# Minibinder mutations against ribosomal-protein-alanine N-acetyltransferase from Alteromonadaceae

Target sequence: MVVISAFNEADIAEAYRIFKTSRPNPWTYSTFEKSALNDFSLVAKENNNIVGYVLLSSVLDESTIEDITVDTQHRNKGIARKLMEASFDLAGKMQQQSIFLEVRFSNNAAINLYRSVGFELIGERKNYYDTAVAIDSTTQATQKNAPAAPRENAYVMKKVL

Starting binder, the first reference: QLYFPFSPEDVDDEMIKELQKMLKEFKEKNKGGGEEARREIEEAKAQIREYIKYARRNGFSADN

Structure prediction before any mutation:
Amino acid sequence: MVVISAFNEADIAEAYRIFKTSRPNPWTYSTFEKSALNDFSLVAKENNNIVGYVLLSSVLDESTIEDITVDTQHRNKGIARKLMEASFDLAGKMQQQSIFLEVRFSNNAAINLYRSVGFELIGERKNYYDTAVAIDSTTQATQKNAPAAPRENAYVMKKVL
Amino acid sequence: QLYFPFSPEDVDDEMIKELQKMLKEFKEKNKGGGEEARREIEEAKAQIREYIKYARRNGFSADN
């Protein structure tokens, strides 16, 4: 049912819509297009509709997952796992030795998924992500002055292929 | 020697391609090299990975 393949140019507009609507500060269309059309990036389709994708980059024998996104209406169907497993297979065929990613400290569900597919923690990046939790902004214009949350750190994780 | 003195904001996609080419050539030239060559290669990979991430996170592309 879910078919995973390389992007075609025809896929870019629909995939970018998913990318753009899934985050507050999306890359430009041009940057997304270049990332999607490289040799390592993959798209997932169900009934010819894009349901998710994974964008990778590489430096010699090392790849990095730059973004993995499943359309909100198709989550919890194992699509992210299928995309990652397909990218591991492709990266192996392309003679890659390892894959890296970064993930927010607070995203325990993603961290658990990444560990289950063979990623291990190897380091941290300070103040890498914008804070996911909104600062208290109640409608009362409250006098409750929570300190500005710092930017959230990221784990750096690595899978050896 | 394989050291890239560039600030991330000054590195575009075409420079990233050139840096990757230089790294590939250095690795081939130093195949079977000692620990120093291996360290230089690992540091260069890390530098290029950072250039790529900066370009993506800040929307930096050939149009910037």

All structures here are computed models, and the binding outcomes are predictions drawn from them, not measurements.

## E to N at position 42, R to W at 49, G to L at 59

Flag on these mutations: possible loss of predicted affinity. In the reference, binder R49 forms a salt bridge with target E62 and rests against F100, while E42 sits near the like-charged E62. The candidate yields no reliable pose, so its contacts cannot explain the result. The reference stays.

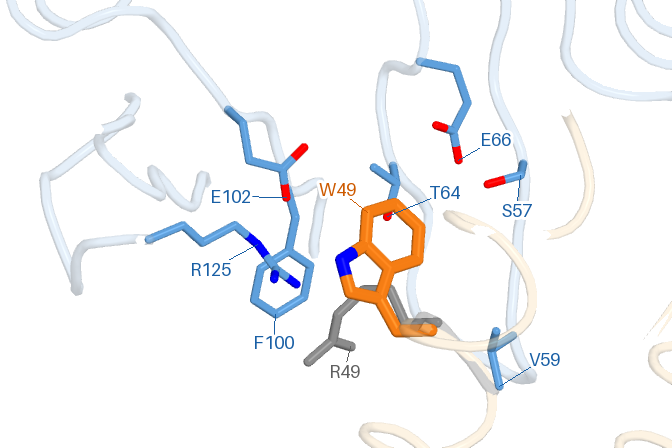
R to W at position 49, overlaid on the earlier pose near target E62 and F100, with the old side chain gray, the new orange and target residues blue. Here and below, any dashes link polar atoms that lie close in one sampled model; some don't hold up in repeat predictions, and the text doesn't count them.

## D to R at position 13, K to R at 53, R to H at 56

Comment attached to this candidate: seems not to matter for predicted binding. Binder R13 replaces a salt bridge to target K34 with a like-charge encounter. R53 keeps the bridge to target E102 but not E66, and H56 preserves contact with target W27 while adding packing on E66. The changes may be minor or may cancel. None is kept.

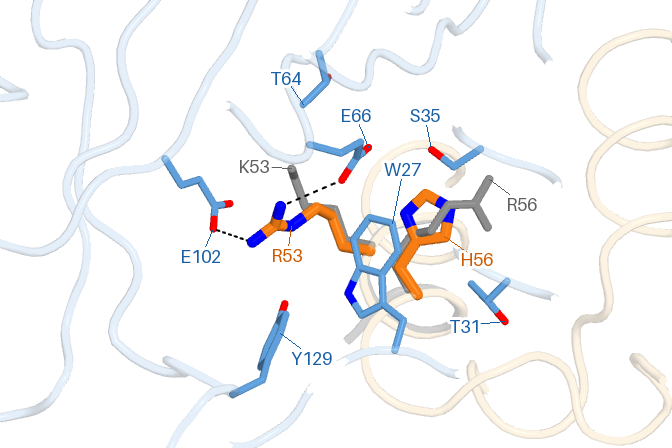
R to H at position 56 and K to R at 53, with target W27, E66 and E102.

## L to F at position 23, R to S at 57, G to A at 59

For binding to the target, this combination is predicted to be detrimental. Binder L23, in the first helix, originally lies against target L60, while loop residues R57 and G59 only graze the target. No dependable pose emerges to assign blame, and the candidate is dropped.

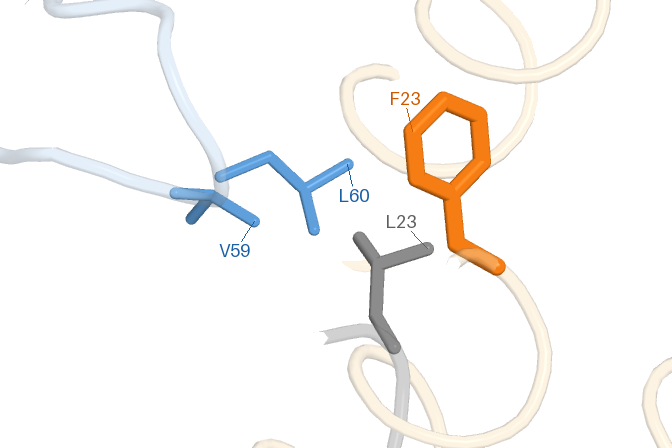
L to F at position 23, beside target V59 and L60.

## R to F at position 57

R to F at position 57 may render the binder more potent at binding the target than the reference, according to the prediction. Binder R57 merely brushes target Y128 and Y129. In a shifted pose, F57 packs against target W27, S35, S57 and E66, and its backbone hydrogen-bonds to W27. Binder F60 also gains contact with target Y128. The aromatic ring plausibly anchors the loop beside the tryptophan better than a flexible, charged chain does. This becomes the reference.

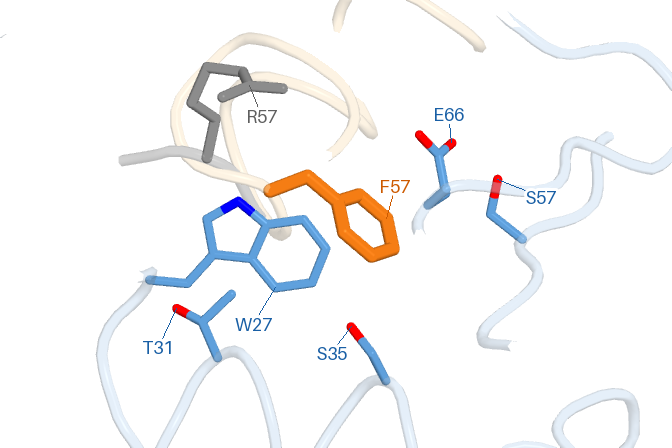
R to F at position 57, with the old binder overlaid on the new pose near target W27, S35 and E66.

## P to N at position 5, E to R at 43, D to N at 63

After these mutations, the binder is expected to show a gain in affinity over the reference. Positions 5 and 43 make no lasting target contact before or after. Binder D63 bridges to target R104, whereas N63 hydrogen-bonds to target Y114, Y129 and the backbones of E66, I68 and E102. A neutral amide probably suits this acidic neighborhood better than a carboxylate, though its effect is not isolated. All three mutations carry forward.

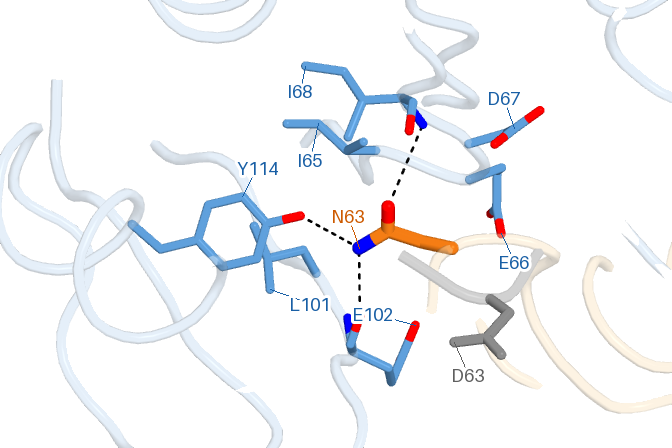
D to N at position 63, among target E66, I68, E102 and Y114.

## R to H at position 49, E to Q at 50, A to N at 62

Entry note: this variant is predicted to bind the target far less tightly than the reference. Binder H49 gives up the bridge to target E62 for contacts with T64 and E66, and Q50 loses the bridge to target R125. Binder A62 nestles against target F19, W27 and D67, but N62 scarcely reaches the surface. Lost charge pairing and an oversized residue at 62 could both contribute. The reference stays.

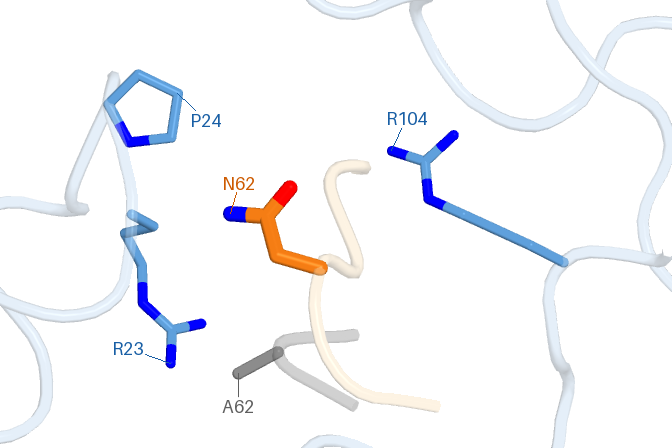
A to N at position 62, with the old binder overlaid on the new pose near target R23 and R104.

## I to L at position 52, F to L at 57, G to K at 59

Flag on this set: possible large loss of predicted affinity. Binder F57 rests on target W27, T31 and E66, whereas L57 only skims W27. Positions 52 and 59 make little contact either way. The pose moves, and binder K53 loses its bridge to target E66. Removal of the ring is a likely contributor. The set is discarded.

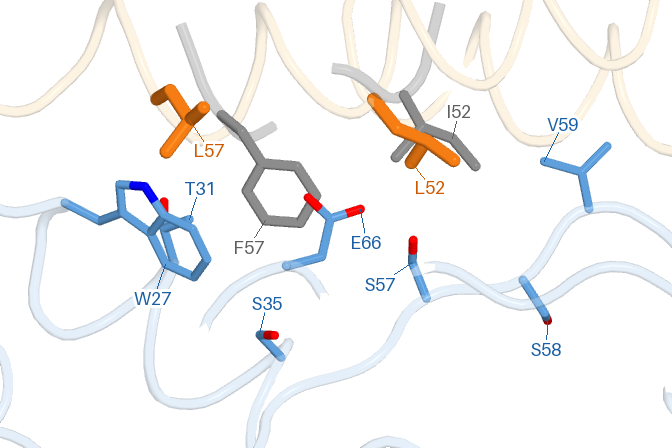
F to L at position 57 and I to L at 52, with target W27, T31, V59 and E66.

## K to A at position 27

Comment attached to K to A at position 27: seems to help predicted binding. Binder K27, in the first helix, packs on target L60 and bridges to D61, while A27 keeps only the packing. Elsewhere, binder K24 leaves target L60 and some loop hydrogen bonds disappear. These losses do not explain the gain, but suggest that this salt bridge is dispensable. A27 joins the reference.

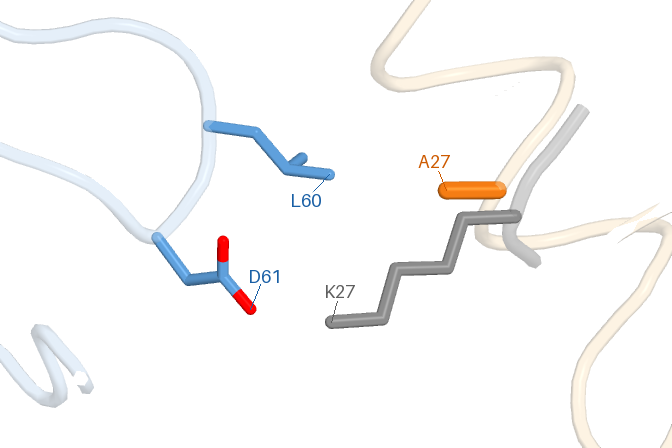
K to A at position 27, beside target L60 and D61.

## K to R at position 29

For binding to the target, K to R at position 29 is predicted to be neutral. Neither side chain makes a persistent target contact from this first-helix position, and the charge is conserved. The reference keeps K29.

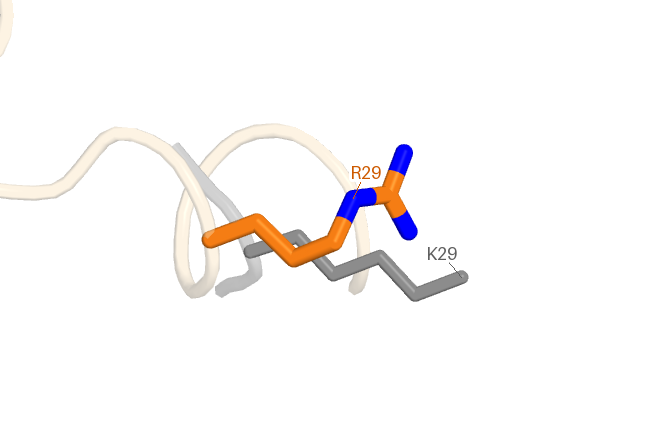
K to R at position 29, with no target residue close enough to draw.

## L to M at position 23, S to N at 61, N to A at 64

The prediction is that these mutations may render the binder much less potent at binding the target than the reference. Binder M23 still meets target L60 and adds V59, but binder A27 loses L60. N61 trades packing on target E66 and a backbone hydrogen bond to Y128 for packing on Y129. A64 loses a backbone hydrogen bond to target N107. A loosened tail is one possible cause. Nothing carries forward.

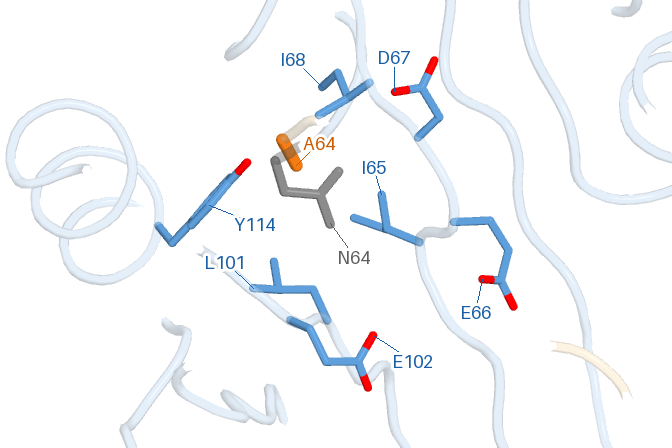
N to A at position 64, near target I68, E102 and Y114.

## K to Q at position 53, R to S at 56, N to G at 63

After these mutations, the binder is expected to show a loss in affinity relative to the reference. Binder K53 bridges to target E66 and E102, whereas Q53 hydrogen-bonds to R125 in a shifted pose. S56 gains a backbone hydrogen bond to target W27. N63 makes only light contact in this reference, and G63 makes none that lasts. Removing the charge facing the glutamates may account for the decline. The reference stays.

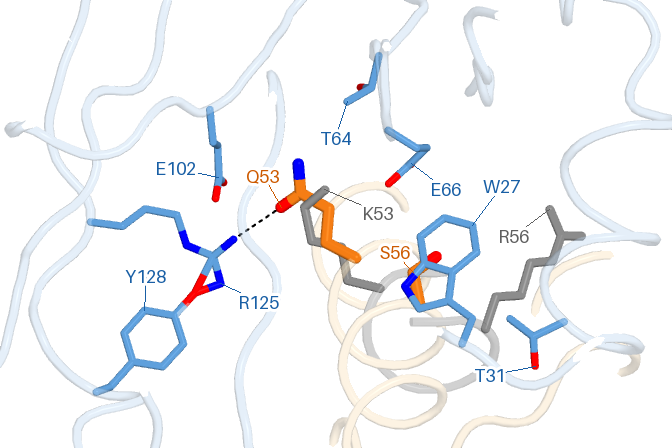
K to Q at position 53 and R to S at 56, with target W27, E66, E102 and R125.

## L to F at position 23

Entry note: the variant with L to F at position 23 is predicted to bind the target far less tightly than the reference. Both side chains lie against target L60, so the contacts leave the drop unexplained. A rigid, bulkier ring may fit poorly between the helix and this target loop. L23 stays.

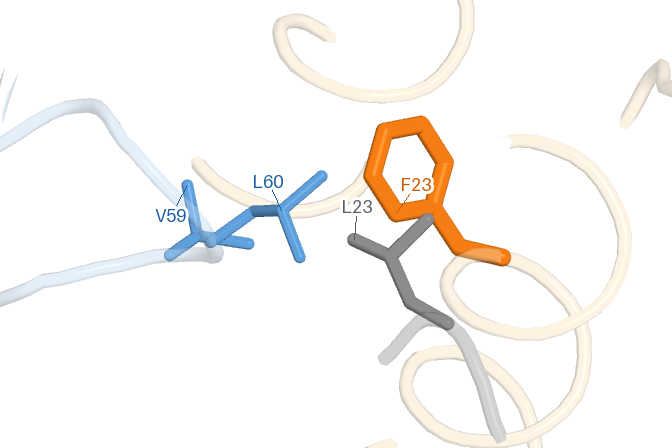
L to F at position 23, next to target V59 and L60.

## D to G at position 13, R to L at 49, F to R at 57

Flag on this combination: possible large loss of predicted affinity. Binder G13 drops the bridge to target K34, and L49 loses the bridge to target E62 and packing on V59 and F100. Binder R57 abandons the target W27 patch and sits near the like-charged R151 as the pose shifts. A new bridge from binder R56 to target E66 apparently cannot compensate. The candidate is dropped.

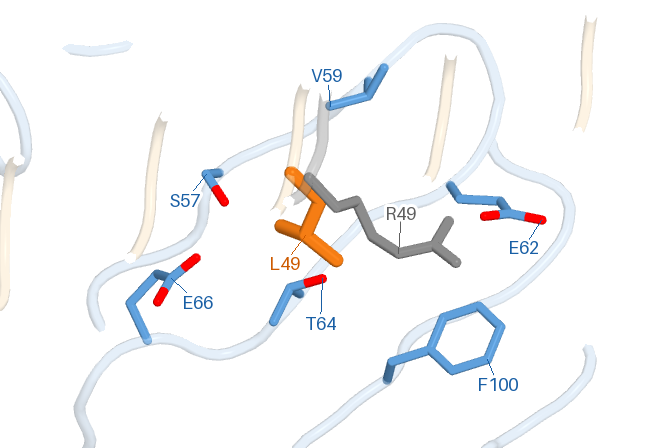
R to L at position 49, near target V59, E62 and F100.

## K to P at position 53

Comment attached to K to P at position 53: seems to hurt predicted binding greatly. Binder P53 still touches target Y128 but cannot bridge to E66 or E102. Bridges from binder D13 to target K34 and binder E50 to target R125 also vanish. Proline lacks a backbone amide hydrogen and may distort the second helix, so charge need not be the whole cause. K53 stays.

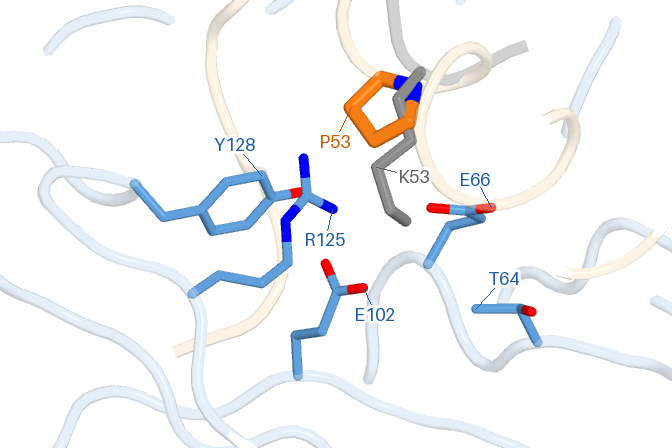
K to P at position 53, with target E66, E102 and Y128.

## Q to K at position 20, F to K at 60, S to P at 61

For binding to the target, these mutations are predicted to be beneficial. Binder K20 preserves the hydrogen bond to the backbone of target S58. Binder F60 rests on target Y128, whereas K60 lies along target N25 and W27, its backbone hydrogen-bonding to W27. P61 leaves target E66 to pack against Y128 and Y129. Proline may stiffen the loop while lysine's long chain covers the tryptophan, though credit cannot be divided here. This becomes the reference.

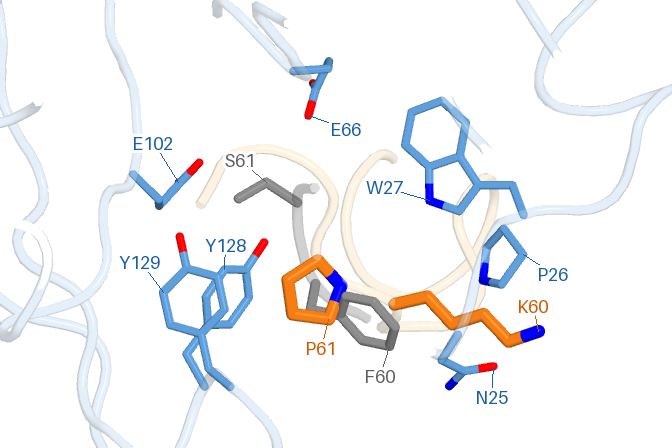
F to K at position 60 and S to P at 61, with target N25, W27, Y128 and Y129.

## K to L at position 60

By prediction, K to L at position 60 may render the binder less potent at binding the target than the reference. The binder's leucine only grazes target N25 and W27, and the backbone hydrogen bond is lost. Lysine's unbranched reach seems to seat the loop better than a shorter hydrophobic chain. K60 stays.

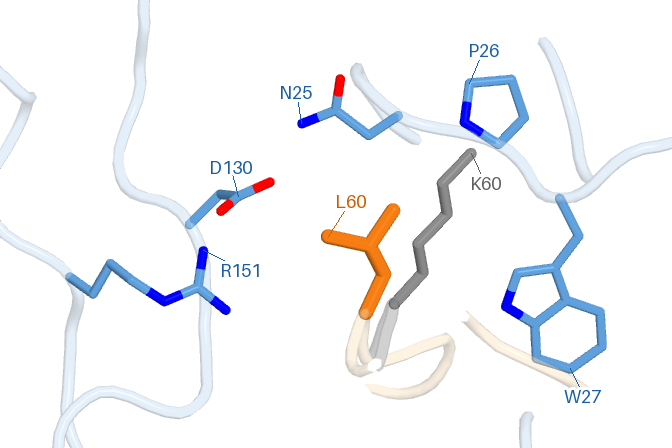
K to L at position 60, beside target N25, P26 and W27.

## I to L at position 52, K to I at 60, P to I at 61

After these mutations, the binder is expected to show a large loss in affinity relative to the reference. Binder L52 loosens contact with target S57. I60 packs on target N25, P26 and W27 but lacks the backbone hydrogen bond, and I61 leaves both target tyrosines. In the shifted pose, binder F57 loses target W27 and T31, and binder K53 loses its bridge to target E66, suggesting that these contacts depend on one another. The reference stays.

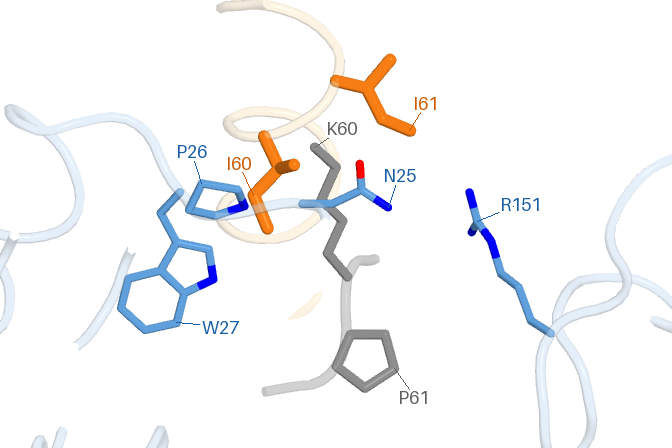
K to I at position 60 and P to I at 61, with the old binder overlaid on the new pose near target N25, P26 and W27.

## The final design and what the target favors

The best design carries N5, K20, A27, R43, F57, K60, P61 and N63. It is predicted to bind far better than the start, with a confidently modeled interface.

Final sequence: QLYFNFSPEDVDDEMIKELKKMLKEFAEKNKGGGEEARREIERAKAQIREYIKYARFNGKPANN

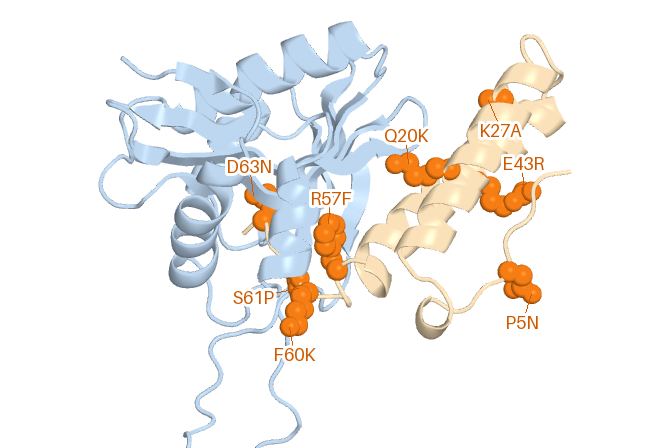
The final complex, with the target pale blue, the binder pale orange and side chains that differ from the start as orange spheres.

The predictions favor compact aliphatic residues against target V59 and L60, supplied by binder L23, A27 and I48. Alanine beats lysine at position 27, and phenylalanine is disfavored at 23.

The target's acidic patch appears to want positive charge from the second helix: binder K45 faces target D61 and E62, R49 faces E62, and K53 faces E66 and E102. Binder E50 complements target R125. Every candidate that removes the charge at 49 or 53 fares worse, though most carry other mutations too.

In the binder's tail, the predictions favor an aromatic ring at 57 and lysine at 60 around target W27. Proline at 61 against target Y128 and Y129, alanine at 62 beside target F19, and hydrogen-bonding asparagines at 63 and 64 complete the modeled interface, with support only from combined mutations. Changes to avoid include proline at 53, loss of the ring at 57 and branched hydrophobic residues at 60.